# Side-chain swaps in a nanobody designed against a bacterial aspartyl protease

The target is a bacterial aspartyl protease: MGISFVDLKVINPENHEKSKKLRFLVDSGSTYSFVPAEILKEIGIKPVDERTFYLANGQEISRKMGNAYFEYNKSIGAAPVLFAEENDEPLLGATTLEALQLGLDPFQRKLFPLKLRA

The starting binder is this nanobody, with residues numbered sequentially along each chain: ELQLVESGGGLVQAGGSLTVSCAASGDISGIRIMGWSRQAPGKERELVAEIDTGGNTDYADTVKGRFTISRDNAKNTLYLQMNSLKPEDTAMYYCAAFVRREDIFYHRHWGQGTQVTVSG

Here is the predicted structure of the unmutated complex.
């Protein structure tokens, strides 16, 4: 399965003029999206929560969590965003894909609109 | 630690060809994508080409049809064959590797760059 990238705009929900377009690695196996902390701080997104992850070797790591709007092709979705460390690549996770009503075609490496179901 | 070393840059006339290479060494086990980016003076670094472990490639529109990315897995070396070079291709060319770490994250590592100058 090939790796996919997509450009999306990350927007501060409290100040829509503060935004940044980023190239995200699409990882639908990740629950959350990750954006480098310096970028989130630049656009004024503040941490409001935290998530702890348990690694295969038994270690724990924690990341701060904030709220963002994500824009793709004029569609906007609200989703949590994790503050990534300096060396972490921006990742687009499942919660953001759902908020944007998007799926990933792993063979064509493209996002496609999903039909909503109740 | 992962190290990326570029080589093969130089001066070439417009319309000419050049191959740059990038040797990866050290902790290479997590590499999932390798690629080339370039930065001209006064401009932001821009993506040129990428290749994943399955051999899938992607190119910037400005180089599509002229540049070819490839890799030699036995030598852990990435190549960029540049044909039909234009003065606008003049830039520092950087090798990058995207590495899966801690089963969750991807980290990008950069080489030092190799200069390509296309005279007119």
């Amino acid at each position: 399965m090939g790796i996919s990238f997509v450009d999306l705009k990350v927007i501060n929900p409290e100040n829509h003029e503060k935004s940044k377009k980023l190239r995200f690695l699409v990882d639908s196996g990740s629950t959350y999206s990750f954006v480098p902390a310096e970028i989130l701080k630049e656009i004024g997104i503040k941490p409001v929560d935290e998530r702890t992850f348990y690694l295969a070797n038994g270690q724990e790591i924690s990341r701060k969590m904030g709220n963002a709007y994500f824009e793709y092709n004029k569609s906007i979705g609200a989703a949590p965003v994790l503050f990534a460390e300096e060396n972490d690549e921006p990742l687009l996770g499942a919660t953001t894909l759902e908020a944007l009503q998007l799926g990933l075609d792993p063979f064509q490496r493209k996002l496609f609109p999903l039909k909503l179901r109740a | 630690e992962l190290q990326l070393v570029e080589s093969g840059g130089g001066l070439v006339q417009a319309g000419g060809s050049l191959t740059v290479s990038c040797a990866a060494s050290g902790d290479i086990s997590g590499i999932r994508i390798m690629g080339w980016s370039r930065q001209a003076p006064g401009k932001e670094r821009e993506l040129v080409a990428e290749i994943d472990t399955g051999g899938n490639t992607d190119y910037a529109d400005t180089v599509k049809g002229r540049f070819t990315i490839s890799r030699d897995n036995a030598k852990n070396t990435l190549y960029l064959q540049m044909n039909s070079l234009k003065p606008e291709d003049t830039a520092m060319y950087y090798c990058a590797a995207f590495v899966r770490r801690e089963d969750i994250f991807y980290h990008r590592h950069w080489g030092q760059g190799t200069q390509v100058t296309v005279s007119g």

All the structures and outcomes we will look at are computed predictions, plausible but not verified by measurement.

## Trial 1: Y106D

We begin in the binder's CDR3 loop with Y106D. Tyr106 lies against the target's Leu25, Glu89 and Leu91, and its backbone hydrogen-bonds to that of Glu89.

The result is a predicted loss, and the starting design remains the running best. The variant cannot be placed reliably on the target. Aspartate probably fits poorly here, offering little surface to the leucines and bringing negative charge next to a glutamate.

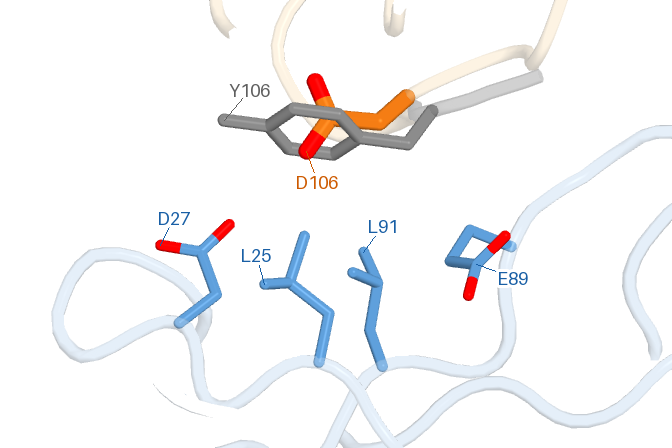
Y106D with target Leu25, Asp27, Glu89 and Leu91; in close-ups the old side chain is gray, the new one orange and target residues blue. Throughout, dashed lines are the polar contacts of just the one model drawn; a bond that most other predictions lack is treated as absent in the text.

## Trial 2: R108F

Two positions along, R108F replaces an arginine that rests on the target's Glu89 and forms a salt bridge with it.

This swap also gives a predicted loss, with no dependable binding geometry. Phenylalanine keeps some bulk but has no charge, so the missing salt bridge is the likely cost.

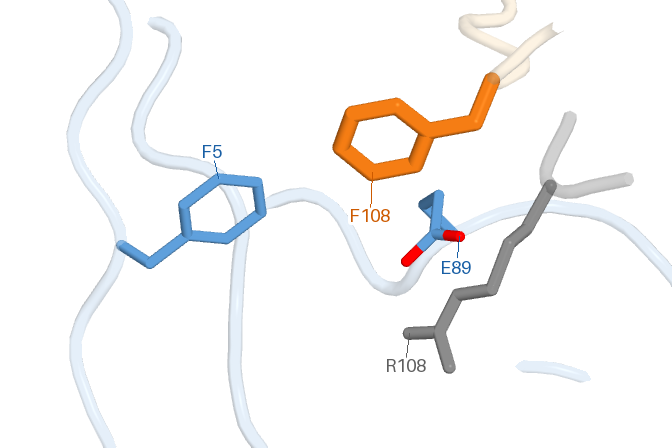
R108F beside target Phe5 and Glu89.

## Trial 3: D103I and F105W

Now take two CDR3 swaps together, D103I and F105W. Asp103 has no consistent partner, while Phe105 sits among the target's Phe34, Ile61, Arg63 and Asp88.

The pair brings a predicted loss and leaves the binder's placement uncertain. Tryptophan may be too large for that space, but we cannot separate its effect from that of the isoleucine.

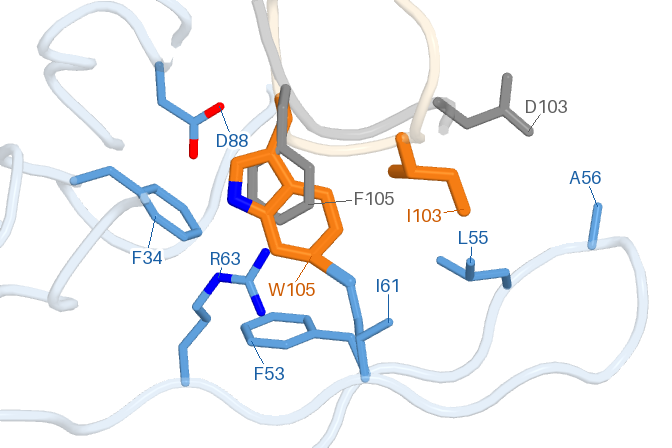
F105W and D103I amid target residues including Phe34, Ile61, Arg63 and Asp88.

## Trial 4: I33F and R108N

I33F enlarges a CDR1 residue that touches the target's Ile3 and Phe5. Alongside it, R108N puts a short, neutral amide in place of the arginine paired with target Glu89.

We get a predicted loss, so we are still working from the starting design. The modelled complex is too uncertain to read. Crowding in CDR1, removal of the charge pair, or both could be responsible.

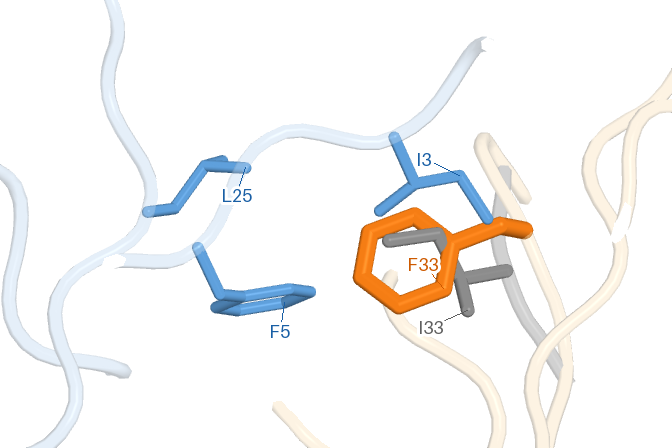
I33F next to target Ile3, Phe5 and Leu25.

## Trial 5: F98I and E102D

F98I and E102D each make a CDR3 side chain smaller. Phe98 contacts the target's Phe5 and Glu89, and Glu102 leans on the target's Leu55.

Here we see a large predicted gain, and both swaps enter the running best. Ile98 and Asp102 keep the same partners, while the binder's Arg108 now lies near the target's similarly charged Arg23. Those contacts do not explain the gain. Perhaps a smaller side chain lets the loop settle more comfortably, though neither swap can take the credit alone.

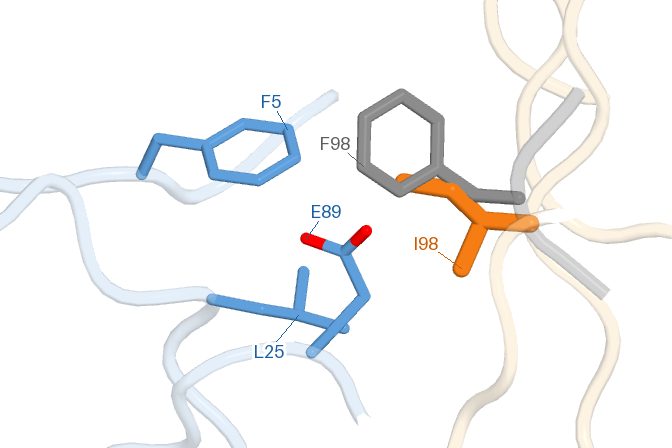
F98I with target Phe5, Leu25 and Glu89.

## Trial 6: R108N

R108N now comes by itself. In the running best, Arg108 sits near target Arg23, shares a backbone hydrogen bond with target Asn87, and lies along target Glu89 in a salt bridge.

The predicted loss is large, and no reliable arrangement of the complex emerges. Since this is a single swap, we can pin the effect on position 108. Pairing with Glu89 appears to be worth more than any repulsion from Arg23.

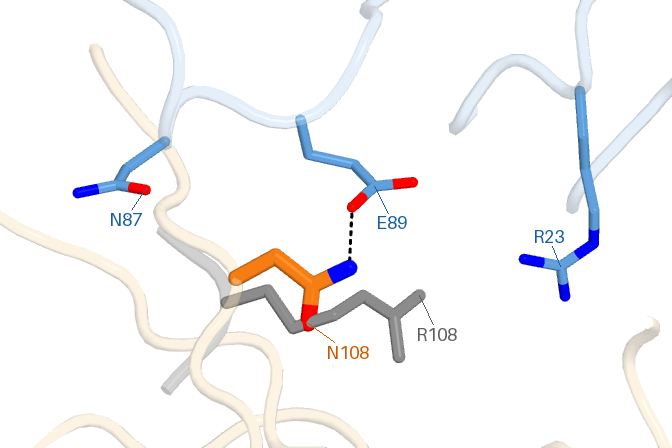
R108N among target Arg23, Asn87 and Glu89.

## Trial 7: N56D and I98F

N56D adds a negative charge in CDR2, where Asn56 touches the target's Arg109. I98F restores the aromatic ring where Ile98 meets the target's Phe5 and Glu89.

Together they produce a large predicted loss, with no trustworthy contacts to inspect. An aspartate near an arginine sounds attractive, but any benefit is hidden here. Read with trial 5, this suggests a preference for isoleucine at 98, although both comparisons include a second swap.

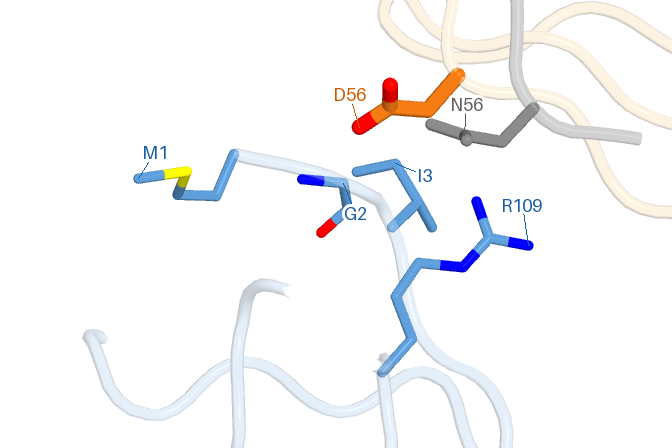
N56D near target Met1, Gly2, Ile3 and Arg109.

## Trial 8: Y106H

Y106H exchanges one aromatic ring for another. At this stage Tyr106 contacts the target's Leu25, Glu89 and Leu91, bonds to the Glu89 backbone, and also hydrogen-bonds to target Asp27.

The outcome is a predicted loss. His106 keeps the packing and the backbone bond but lacks the bond to Asp27. Farther away, the binder's Asp52 loses its hydrogen bond to target Ile3. Tyrosine plausibly suits this site because it covers the leucines and still reaches Asp27 with its hydroxyl.

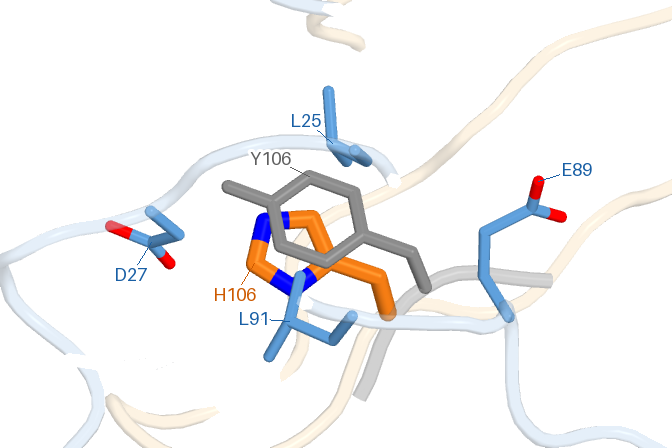
Y106H against target Leu25, Asp27, Glu89 and Leu91.

## Trial 9: D52S and R100Y

Next come D52S in CDR2 and R100Y in CDR3. Asp52 touches the target's Ile3 and hydrogen-bonds to its backbone, whereas Arg100 only grazes the target's Asp27.

A predicted loss follows. Neither Ser52 nor Tyr100 keeps a lasting contact with the target. Serine may be too short to reach the backbone, and tyrosine gives up any charge attraction to Asp27, so either could matter.

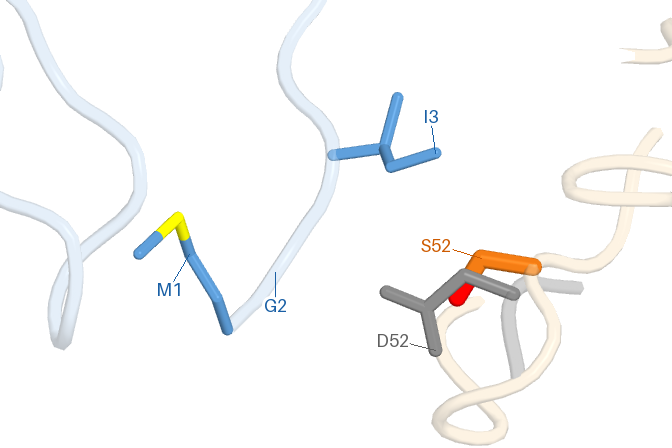
D52S beside target Met1, Gly2 and Ile3.

## Trial 10: D102E and F105M

D102E returns glutamate to the position where Asp102 touches target Leu55. F105M puts a flexible, nonpolar chain where Phe105 meets the target's Phe34, Ile61 and Arg63.

This pair earns a predicted gain and becomes the running best. Glu102 keeps Leu55, reaches target Ala56 and hydrogen-bonds to its backbone. Met105 holds Phe34 and Ile61 but not Arg63, and the binder's Ile98 slips off target Phe5. The longer acid's reach may help, as may methionine's ability to adapt to a hydrophobic patch.

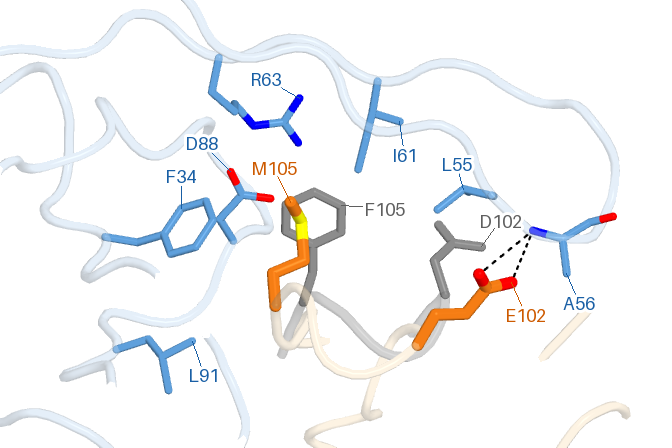
F105M and D102E with target residues including Phe34, Leu55, Ala56 and Ile61.

## Trial 11: E50M and D103Q

E50M and D103Q each remove a negative charge. Glu50, in CDR2, touches target Phe5 and forms a salt bridge with target Arg23. Asp103 just brushes the target's Gly29, Ser30 and Thr31.

The prediction is essentially unchanged, and neither swap is kept. Met50 still touches Phe5, and Gln103 skims Gly29 and Ser30. The salt bridge goes, but so does the close approach of binder Arg108 to Arg23, so a lost attraction and a lost repulsion may roughly cancel.

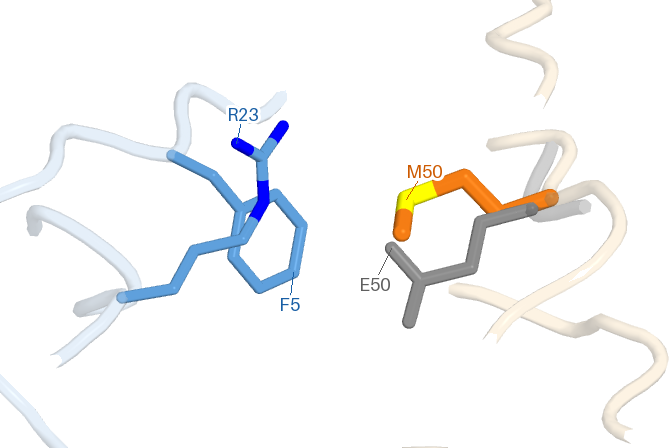
E50M next to target Phe5 and Arg23.

## Trial 12: R101S and I104D

Back in CDR3, we have R101S and I104D. Arg101 makes only glancing contact with the target's Leu55, Gln59 and Ile61, while Ile104 rests on the target's Phe53.

We see a large predicted loss. Ser101 has no stable partner, and Asp104 leaves Phe53 and scarcely reaches target Leu91. The binder's Glu102 also lets go of target Leu55 and Ala56. New contacts appear, including a salt bridge from binder Asp103 to target Arg63, without making up the difference. Placing a charge on an aromatic surface is a likely problem, though the serine may contribute.

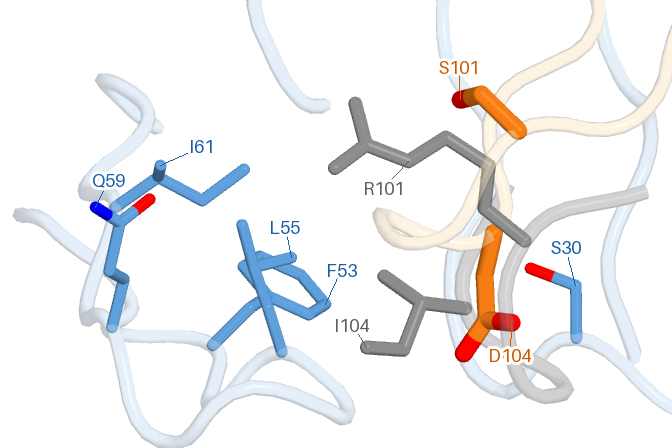
I104D and R101S amid target Ser30, Phe53, Leu55, Gln59 and Ile61.

## Trial 13: M105G and Y106F

M105G removes the side chain lying on target Phe34 and Ile61. Y106F takes the hydroxyl from Tyr106, which contacts the target's Leu25, Asp27 and Leu91 and hydrogen-bonds to Asp27.

This comes out as a predicted loss. Gly105 has only faint contact with the target's Ser30, Phe34 and Leu91. Phe106 preserves the ring's packing and the backbone bond to target Glu89, but cannot bond to Asp27. Each swap removes something plausibly useful, and we cannot tell how the cost divides.

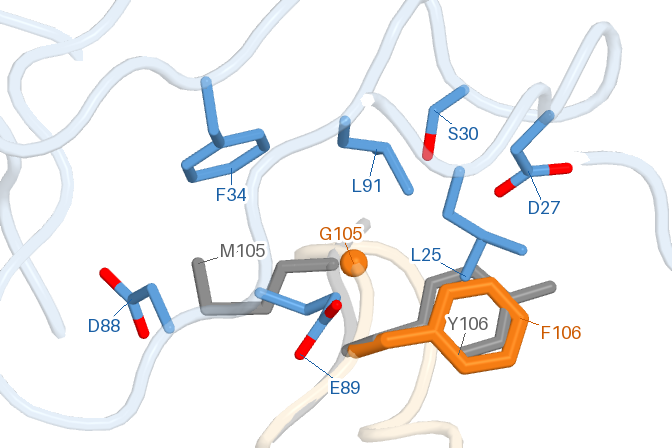
Y106F and M105G with target residues including Leu25, Asp27, Phe34 and Leu91.

## Trial 14: R101I

R101I puts a branched hydrocarbon in place of Arg101, the long, charged residue at the fringe of the target's Leu55, Gln59 and Ile61.

The swap delivers a predicted gain and joins the running best. Ile101 settles against Leu55, although the binder's Glu102 gives up its packing against target Ala56. With only one swap, the credit is clear. The likely reason is that a compact, nonpolar side chain matches the leucine better than a mobile, charged one.

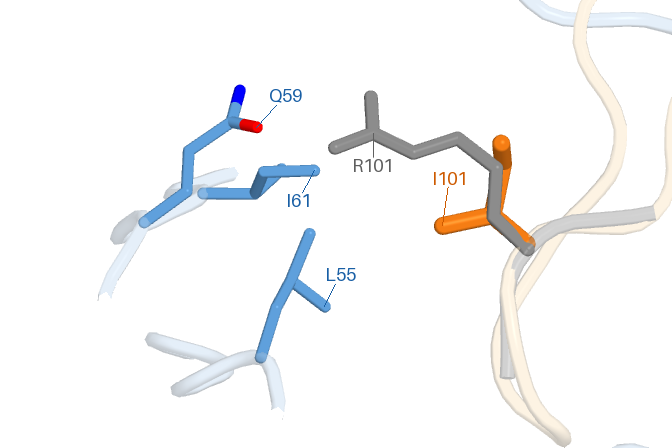
R101I near target Leu55, Gln59 and Ile61.

## Trial 15: I101M and R108S

I101M changes that new partner of target Leu55. R108S shortens the residue that pairs its charge with target Glu89 and its backbone with target Asn87.

The combination shows a predicted loss. Met101 only skirts the target's Leu55 and Ile61, and binder Glu50 comes off target Phe5. Ser108 keeps the backbone bond and adds hydrogen bonds to Glu89 and the Asn87 backbone. Those neutral bonds may not replace a salt bridge, and looser packing at 101 could also count.

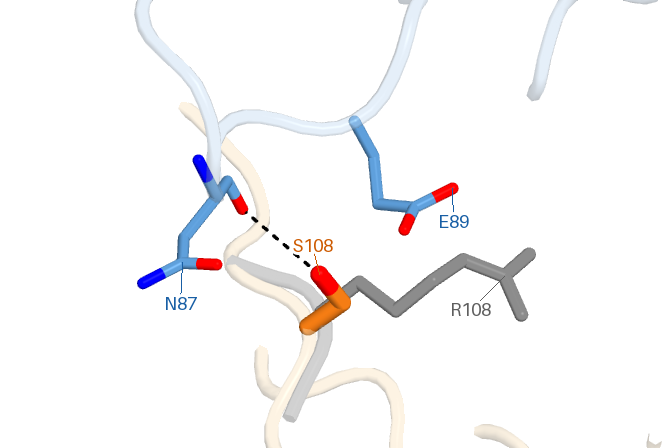
R108S beside target Asn87 and Glu89.

## Trial 16: D103R

What happens if a charge is reversed? D103R does this at Asp103, which lightly touches the target loop formed by Gly29, Ser30 and Thr31.

The prediction stays about level, so the running best keeps its aspartate. Arg103 brushes the same residues just as lightly. This position seems too loosely engaged for its charge to matter much.

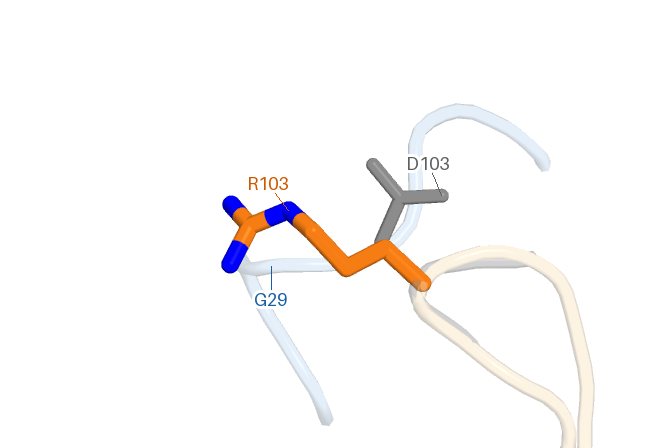
D103R next to target Gly29.

## Trial 17: I33N and Y106I

I33N makes a polar residue of Ile33, which contacts target Ile3 and Phe5. Y106I replaces the tyrosine that covers the target's Leu25 and Leu91 and hydrogen-bonds to its Asp27.

A large predicted loss results. Asn33 keeps Ile3 but loses Phe5. Ile106 still packs and holds the backbone of target Glu89, yet makes no hydrogen bond to Asp27. Contacts shift elsewhere too: binder Glu50 leaves Phe5 and binder Ile98 leaves Glu89, while other CDR3 residues pick up partners. Uncovering Phe5 and losing the Asp27 bond are both plausible causes.

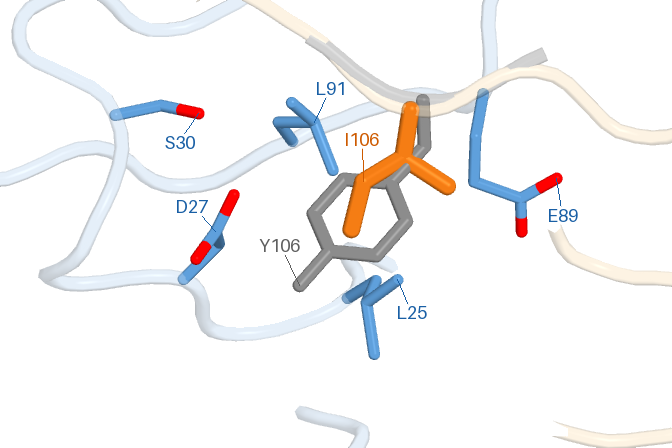
Y106I among target Leu25, Asp27, Ser30, Glu89 and Leu91.

## Trial 18: R108Y

R108Y puts a large, neutral ring with a hydroxyl where Arg108 sits near target Arg23, bonds to the backbone of target Asn87 and forms its salt bridge with target Glu89.

For this swap the predicted loss is large. Tyr108 retains the backbone bond, but the salt bridge is gone. Binder Tyr106 now presses on Glu89, and binder Glu50 loses target Phe5. Every replacement tried at 108 lacks a positive charge, which points to that charge as the important feature.

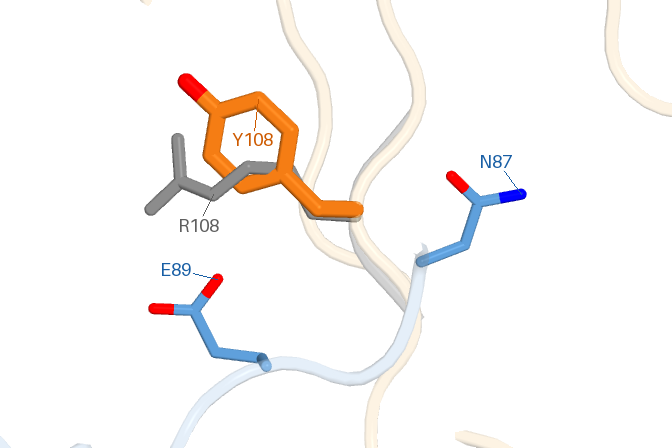
R108Y with target Asn87 and Glu89.

## What this target wants from a binder

The overall best is the design from trial 14, a large predicted gain over the start. It carries F98I, R101I and F105M, with position 102 back at its original glutamate.

Its sequence is: ELQLVESGGGLVQAGGSLTVSCAASGDISGIRIMGWSRQAPGKERELVAEIDTGGNTDYADTVKGRFTISRDNAKNTLYLQMNSLKPEDTAMYYCAAIVRIEDIMYHRHWGQGTQVTVSG

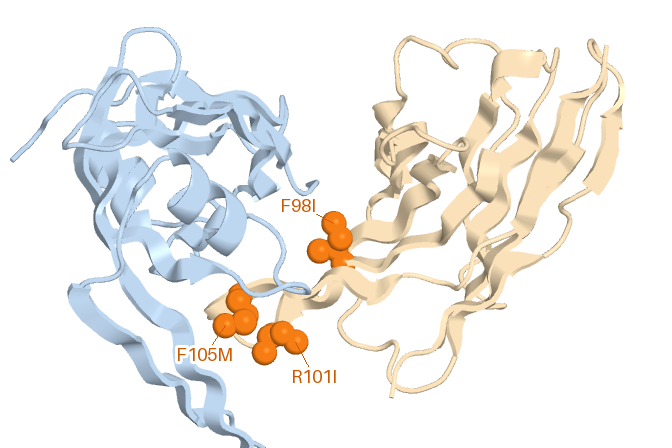
The whole final complex, with the target pale blue, the binder pale orange and the side chains changed by F98I, R101I and F105M as orange spheres.

The predictions favor an interface carried mainly by CDR3. The clearest preferences are tyrosine at 106, covering target Leu25 and Leu91 while bonding to Asp27, and arginine at 108, pairing with target Glu89.

Around these, they favor medium-sized nonpolar side chains: Ile98 on target Phe5 and Glu89, Ile101 on target Leu55, Ile104 on target Phe53, and Met105 on target Phe34 and Ile61. In CDR1, Ile33 covers target Ile3 and Phe5. Of this group, only Ile101 is supported by a single swap.

Polar contacts complete the modelled interface. The binder's Asp52 and Glu102 bond to the target backbone at Ile3 and Ala56, and its Arg100 forms a salt bridge with target Asp27. Binder position 103 tolerates glutamine or arginine, and position 50 appears to accept methionine.

The predictions argue against neutralizing 108 or replacing the tyrosine at 106. Less directly, since the swaps come in pairs, they also disfavor phenylalanine at 33 or 98, polar residues at 33 or 104, and either tryptophan or glycine at 105.